The target is 50S ribosomal protein L23, a component of the large ribosomal subunit.

Target sequence: MNPYIIRKPVITEKSLLLAQTQNKYIFEVDKLANKDQIKDAIQEFFSVEVKNVNTIRRNRTTKRTGKKRTVTVVPQVKKAIVQLKEGHKIEMFDFNPNEGK

The starting design is a 78-residue minibinder: SRRMMMRTMKMKSAMEAVVFVLRKRDPRMLGKAIRKGRGLLERWRELKRRVEDDPEFADIVREIDELAEEIRELIRQQ

In silico complex, binder last:
């Protein structure tokens, strides 16, 4: 398993909410990684079982706004939405003080 | 080693999450973020000693040290 397949977690208000409500976790992953490689990496990295992986690829969309530089090259970013099997979770995304009992 | 690098990358990711949540200052999450942050700082001290002399880890050690400093400062502000 390539340890660099998982680049970093995507931490936002929405991603934390997804983790809390749907047991789905968003990661930035290696551009060349396929769904099976991502699944295996997550399972080994966090010692969890993965139910499903969806990938999101951002096509070249950067001709418009923002900052200007001599050469505007925006690296393609690949994201994966990883859903865990019931009973599994990734503590890194858990900031809920209680389960709402 | 590969296992040690994965462990170090996981530390970095966990600290990034804590920093994000601490910056939000949402009272519902703040207490848990502080507890997680303190735990990560303690574990980082131990992990750092194992990897800080390895040139392969130099960049990630620097990045985690910066995150650790920010966590300490954010906790002090609470």
């Amino acid at each position: 398993m390539n340890p660099y397949i998982i680049r970093k977690p995507v931490i936002t208000e929405k991603s934390l909410l997804l983790a809390q409500t749907q047991n789905k976790y968003i990661f930035e992953v290696d551009k060349l990684a396929n769904k099976d490689q991502i699944k295996d990496a997550i399972q080994e990295f966090f010692s969890v079982e993965v139910k499903n992986v969806n990938t999101i690829r951002r096509n070249r969309t950067t001709k418009r706004t923002g900052k200007k530089r001599t050469v505007t090259v925006v690296p393609q970013v690949k994201k994966a939405i990883v859903q865990l099997k019931e009973g599994h979770k990734i503590e890194m995304f858990d900031f809920n003080p209680n389960e709402g009992k | 080693s590969r296992r040690m690098m994965m462990r170090t990358m996981k530390m970095k990711s966990a600290m990034e999450a804590v920093v994000f949540v601490l910056r939000k200052r949402d009272p519902r999450m703040l207490g848990k973020a502080i507890r997680k942050g303190r735990g990560l700082l303690e574990r980082w001290r131990e992990l750092k000693r194992r990897v800080e002399d390895d040139p392969e880890f130099a960049d990630i050690v620097r990045e985690i040290d910066e995150l650790a400093e920010e966590i300490r400062e954010l906790i002090r502000q609470q």

The site spans the target's N-terminal stretch (M1 to L16), the helical residues E44 to F46, and a C-terminal segment beginning at E91. In the starting design, binder helix 1 runs past target P3, F45, P9, M92 and I11, while helix 2 meets target E91, D94 and F95. Every structure and outcome here is a computer model's prediction, not a laboratory measurement. Edits always refer to binder positions.

## Variant 1: S13R

Binder S13, in helix 1, lies against target P9 and M92. With arginine here, the variant is less likely to bind than the starting design, by the model. R13 hydrogen-bonds to the backbone of target I6 and touches F45 and M92, but no longer P9. Further along, binder K24 loses its salt bridge to target E13, and binder D26 comes close to that like charge. A charged side chain probably suits this largely nonpolar patch poorly. The edit is dropped.

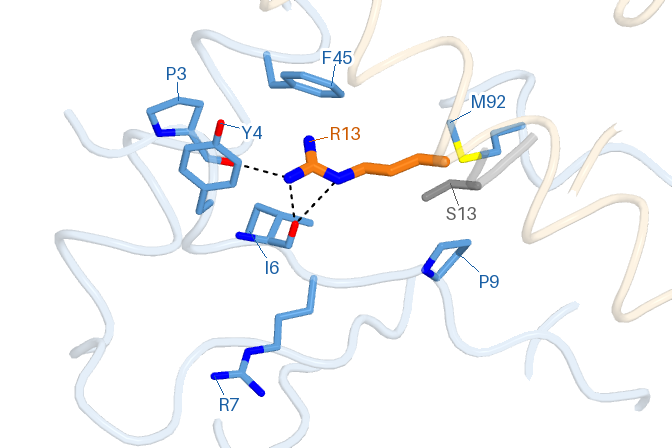
S13R near target I6, P9, F45 and M92, with the old side chain gray, the new one orange and target residues blue. In every panel, a dashed line is a polar contact in that particular model; the text goes by what most predictions agree on, which may be fewer bonds.

## Variant 2: M6Y and V21I

Both edits fall in helix 1, where M6 touches target M1, P3, E44 and F45, and V21 touches target F95. The model finds this variant far less likely to bind. Y6 retains only P3 and E44, and binder M9 loses target Y4, while I21 keeps F95 and adds L16. A rigid ring may fit position 6 less well than flexible methionine, though the isoleucine could also be responsible. Neither edit is kept.

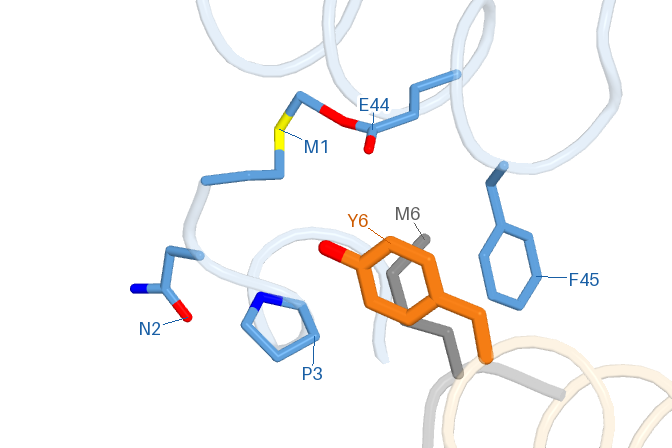
M6Y beside target M1, P3, E44 and F45.

## Variant 3: A33K

A33, in helix 2, is one of several binder residues around target F95. Lysine in its place makes binding much less likely, by the model, and the complex has no reliable predicted arrangement. The likely cause is that a long, charged side chain cannot fit where a methyl group met the aromatic ring. Alanine stays.

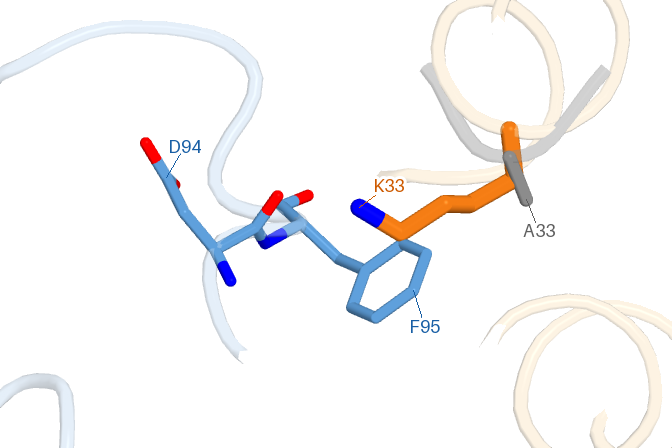
A33K near target D94 and F95, with the variant overlaid on the earlier design's pose.

## Variant 4: V21H

This edit changes only V21, a helix 1 contact of target F95. By the model, the variant is far less likely to bind, and its placement on the target is uncertain. Histidine is larger and more polar than valine, so it plausibly disturbs the nonpolar packing around F95. The starting design remains the best design so far.

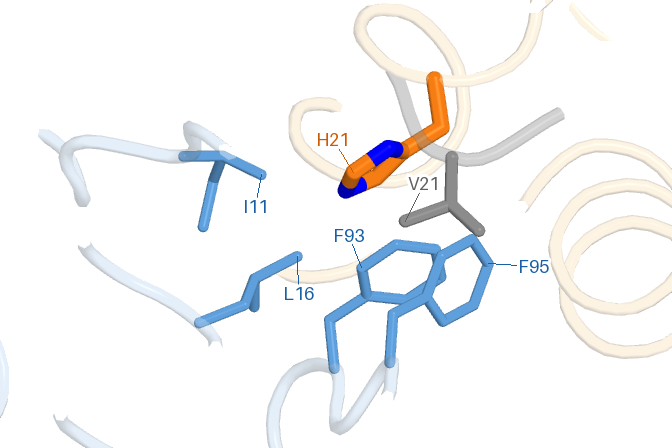
V21H among target I11, L16, F93 and F95.

## Variant 5: M6P and K32Y

Binder M6 rests against target M1, P3, E44 and F45. In helix 2, K32 touches target F95 and forms a salt bridge with D94. The predicted likelihood of binding falls sharply, and the model settles on no dependable complex. Proline tends to disrupt a helix and tyrosine cannot form the salt bridge, so either edit could contribute. Both are discarded.

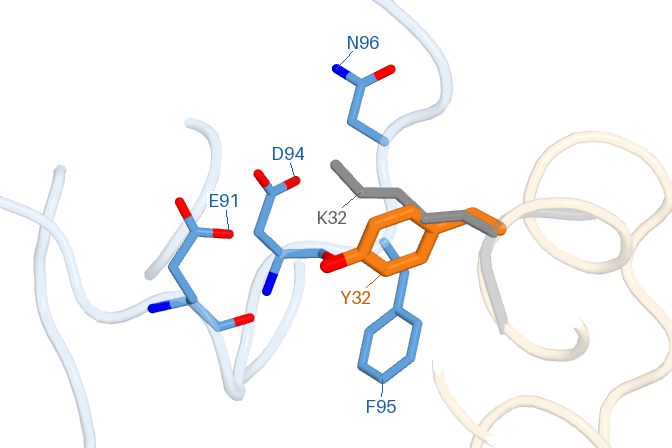
K32Y near target E91, D94, F95 and N96, shown in the earlier design's pose.

## Variant 6: A17P and V21D

A17 touches target I11 and F95, and V21, one helical turn later, also touches F95. Together the edits leave the design far less likely to bind, by the model, with no trustworthy pose. Proline removes a backbone hydrogen bond within helix 1, and aspartate puts a charge against a nonpolar surface. Both are plausible causes, and neither edit is carried forward.

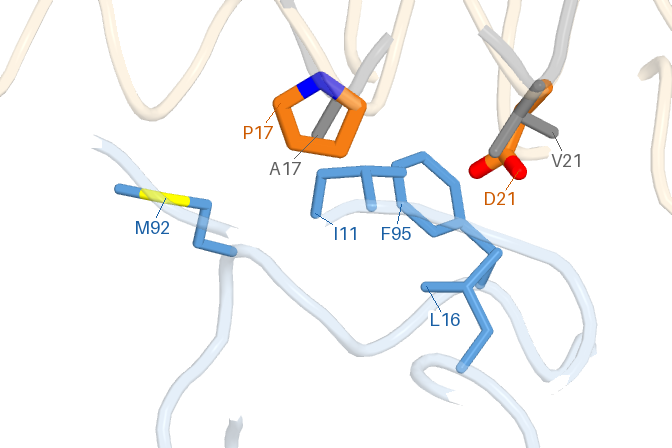
A17P and V21D near target I11, L16, M92 and F95, superimposed on the earlier design's pose.

## Variant 7: K32Q

Glutamine replaces K32, which touches target D94 and F95 and pairs with the charge of D94. The model rates the variant less likely to bind. Q32 keeps F95 and hydrogen-bonds to the backbone of target N96, but leaves D94. Binder A17, V18 and A33 all lose contact with F95, and new contacts from binder F20 to target E13 and from binder R28 to target P97 apparently do not compensate. Contact with D94 may help hold this target loop in place. Lysine is retained.

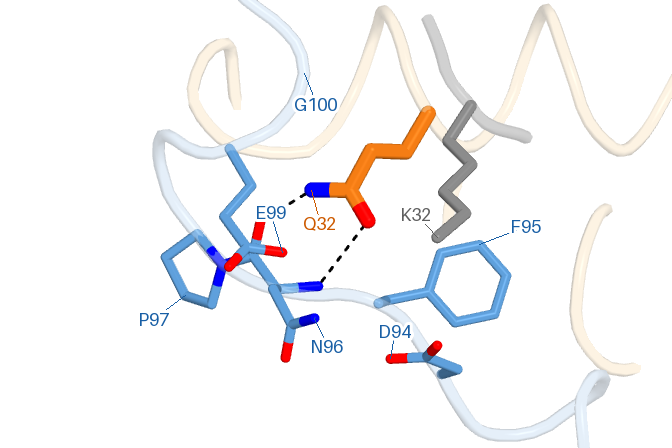
K32Q beside target D94, F95, N96 and P97.

## Variant 8: V18Y and K24D

In helix 1, V18 touches target F95 and K24 forms a salt bridge with target E13. Binding becomes much less likely, by the model, which cannot place the binder with confidence. Tyrosine may crowd F95, and aspartate would turn an attraction to E13 into a repulsion, but the two effects cannot be separated. The edits are set aside.

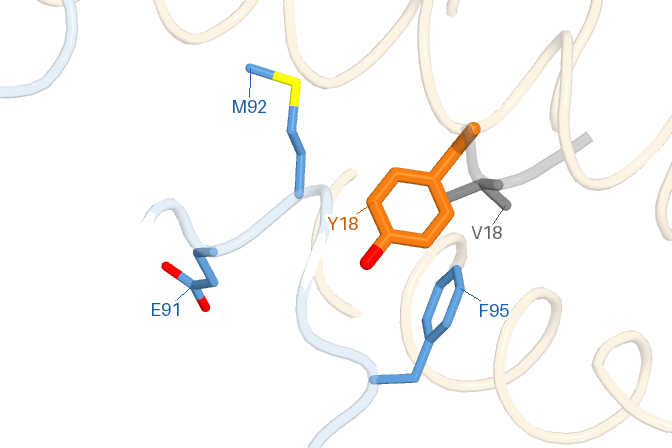
V18Y near target E91, M92 and F95.

## Variant 9: S13W

Tryptophan replaces the small S13, whose contacts are target P9 and M92. This variant is far more likely to bind, by the model. W13 keeps both contacts and adds target I6, K8, F45 and F46. The broad indole ring appears to fill a mostly hydrophobic hollow that serine leaves open, bridging all three segments of the site. Length alone seems insufficient, given the result with arginine. The S13W variant becomes the best design so far.

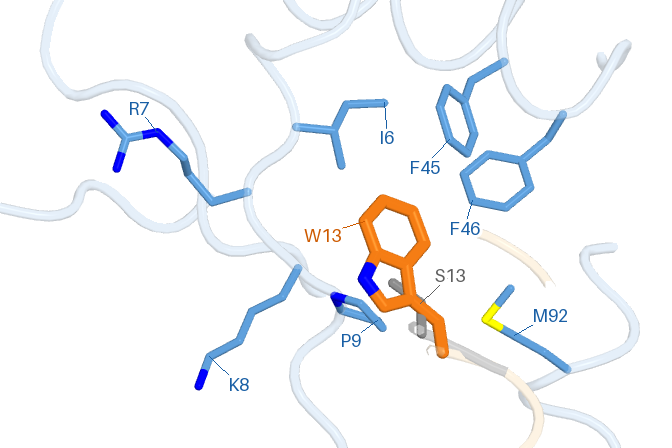
S13W among target I6, K8, P9, F45, F46 and M92.

## Variant 10: W13Y and K36Y

W13 contacts target I6, K8, P9, F45, F46 and M92. K36, in helix 2, touches target F95 and hydrogen-bonds to the backbone of E91 and D94. Compared with the best design so far, the model judges the variant less likely to bind. Y13 hydrogen-bonds to the backbone of target I6 and R7 but loses F46. Y36 touches target E91, M92 and F95 without lysine's hydrogen bonds, and binder A17, V18 and A33 come away from F95. A less completely filled hollow, a looser hold on F95, or both may explain the decline. W13 and K36 stay.

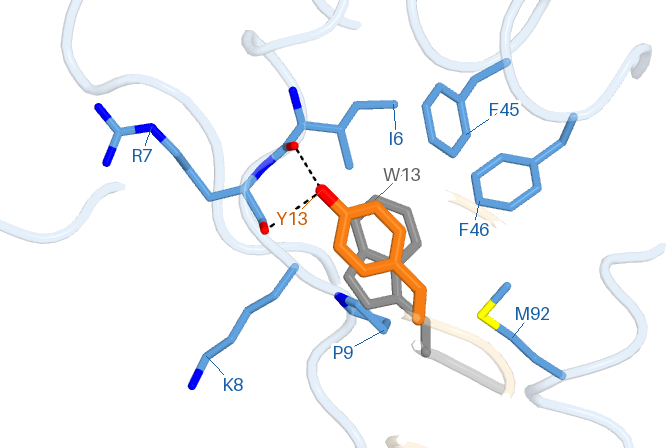
W13Y among target I6, R7, P9, F45, F46 and M92.

## Variant 11: A17N and F20Y

A17 lies against target I11 and F95, and F20 against target I11, T12 and L16. With both changed, the design is more likely to bind, by the model. N17 keeps alanine's contacts, adds target P9 and hydrogen-bonds to the backbone of M92. Y20 gives up L16 but retains I11 and T12 and hydrogen-bonds to the backbone of target E13. Binder M6, M9 and A14 also gain contacts with target M1, P3 and M92, respectively. Adding backbone hydrogen bonds while preserving most of the packing probably helps, although neither edit can be credited alone. Both join W13 in the best design so far.

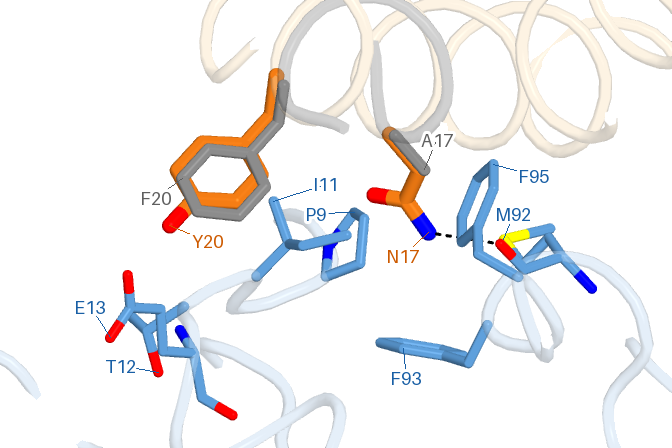
A17N and F20Y near target P9, I11, T12, E13, M92 and F95.

## Variant 12: E16Q

Binder E16 sits in helix 1 and only grazes target K8 and P9. The modelled likelihood of binding is essentially unchanged. Q16 is just as peripheral, which suggests that the charge here matters little. The salt bridge between binder R2 and target E44 also disappears, at no evident cost. The edit is not adopted.

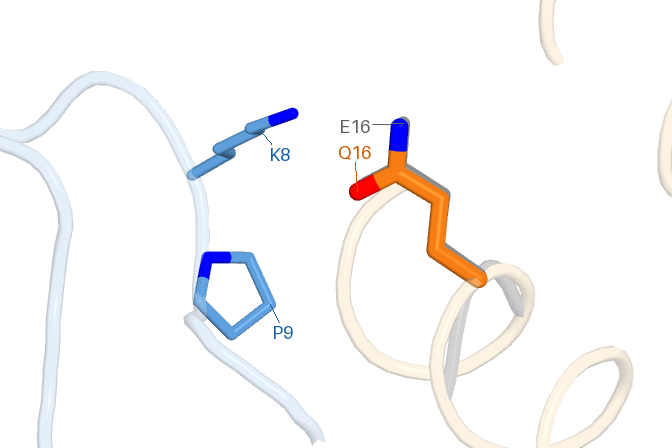
E16Q beside target K8 and P9.

## Variant 13: R2K and V18G

R2, at the start of helix 1, forms a salt bridge with target E44, and V18 touches target F95. The model makes this variant far less likely to bind and gives it no reliable pose. Lysine preserves the positive charge, whereas glycine removes a nonpolar contact and tends to destabilize helices. V18G is therefore the more plausible cause, though it is not tested alone. Neither edit is kept.

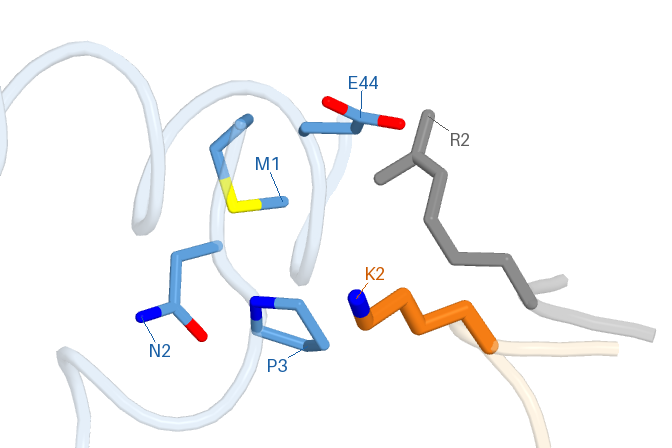
R2K near target M1, P3 and E44, with the variant laid over the earlier design's pose.

## Variant 14: K32H

Histidine replaces K32, which touches target F95 and forms the salt bridge with D94. By the model, the variant is about as likely to bind as the best design so far. H32 lacks the salt bridge but still touches D94 and F95, reaches target E99 and G100, and hydrogen-bonds to the backbone of N96. Unlike glutamine in the starting design, it leaves the other F95 contacts intact. Staying against D94 and F95 may thus matter more than the charge pair itself. K32 is carried forward.

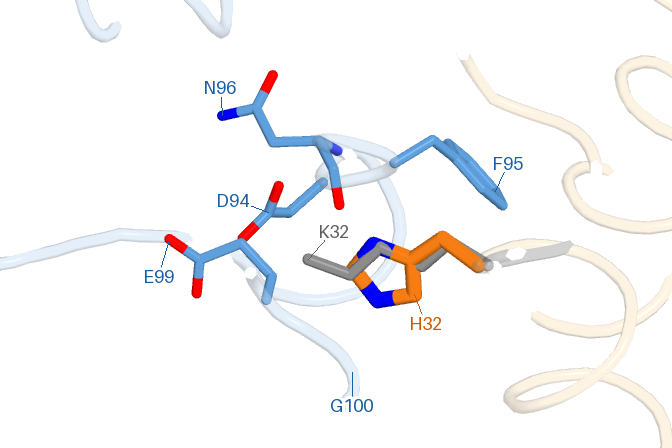
K32H beside target D94, F95, N96, E99 and G100.

## Variant 15: V21Y and K36R

Both V21 and K36 touch target F95. K36 also hydrogen-bonds to the backbone of target E91 and D94, and in this design forms a salt bridge with E91. The result is a large drop in the predicted likelihood of binding. Y21 touches target L16 and F95, while R36 keeps only F95, losing lysine's polar contacts despite having the same charge. Binder A14, V18 and M29 lose target M92, F95 and L16, respectively. Tyrosine's bulk may push the partners apart, or arginine may fit the backbone site poorly. Both edits are dropped.

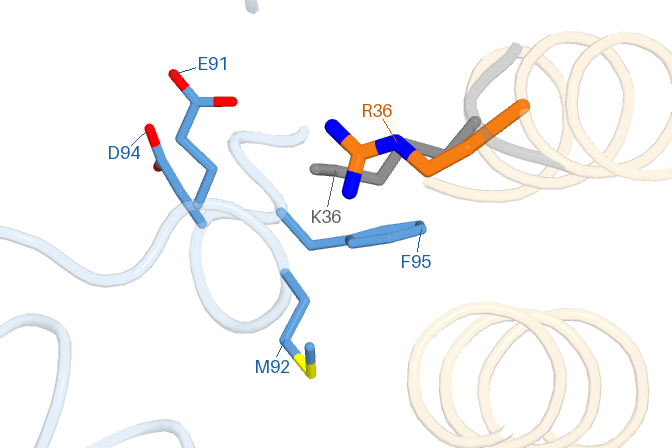
K36R near target E91, M92, D94 and F95.

## Variant 16: M9Q and W13R

M9 lies against target P3, Y4 and F45, and W13 against target I6 to P9, F45, F46 and M92. The variant is much less likely to bind, by the model, and no convincing complex emerges. Both edits put polar groups on a largely hydrophobic surface. Losing the tryptophan probably matters, given the earlier results at position 13, but the share due to M9Q is unknown. Neither is retained.

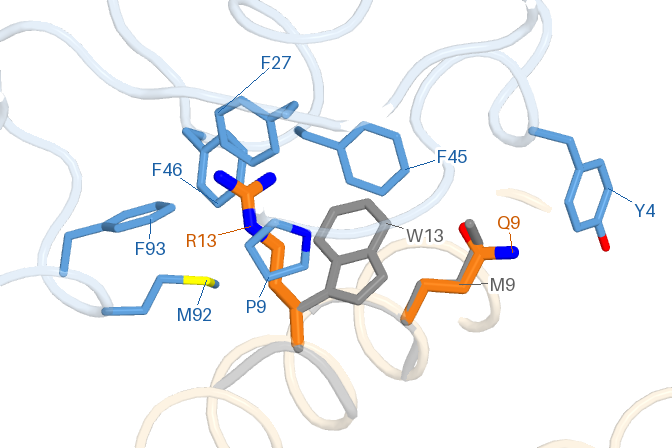
M9Q and W13R near target Y4, P9, F45, F46 and M92, overlaid on the earlier design's pose.

## The final design and the target's preferences

The best design overall is variant 11, which carries S13W, A17N and F20Y. By the model, it is far more likely to bind than the starting design, and its interface is predicted with confidence.

Final sequence: SRRMMMRTMKMKWAMENVVYVLRKRDPRMLGKAIRKGRGLLERWRELKRRVEDDPEFADIVREIDELAEEIRELIRQQ

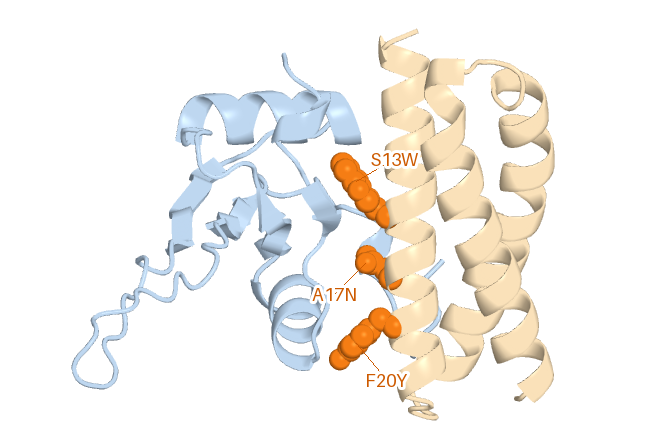
The final complex, with the target pale blue, the binder pale orange and side chains that differ from the start as orange spheres.

The predictions favor a binder that covers two hydrophobic features. One is the hollow lined by target I6, P9, F45, F46 and M92, best served among the residues tried by tryptophan at binder position 13, with M6 and M9 covering the adjoining surface around target P3. The other is target F95, surrounded by compact, nonpolar V18, V21 and A33, together with M29.

Around these, the predictions favor polar groups that reach the target's backbone: N17 and Y20, tested as a pair, toward M92 and E13, and K36 toward E91 and D94. Binder K24 pairs with target E13, though its role is never isolated. Position 32 accepts lysine or histidine, both of which touch target D94, and position 16 tolerates glutamate or glutamine.

The predictions argue against arginine at position 13, glutamine at 32, and larger or more polar residues at 21 and 33. On the weaker evidence of paired edits, they also discourage replacing M6, V18 or K36, and placing proline or glycine in the interface helix.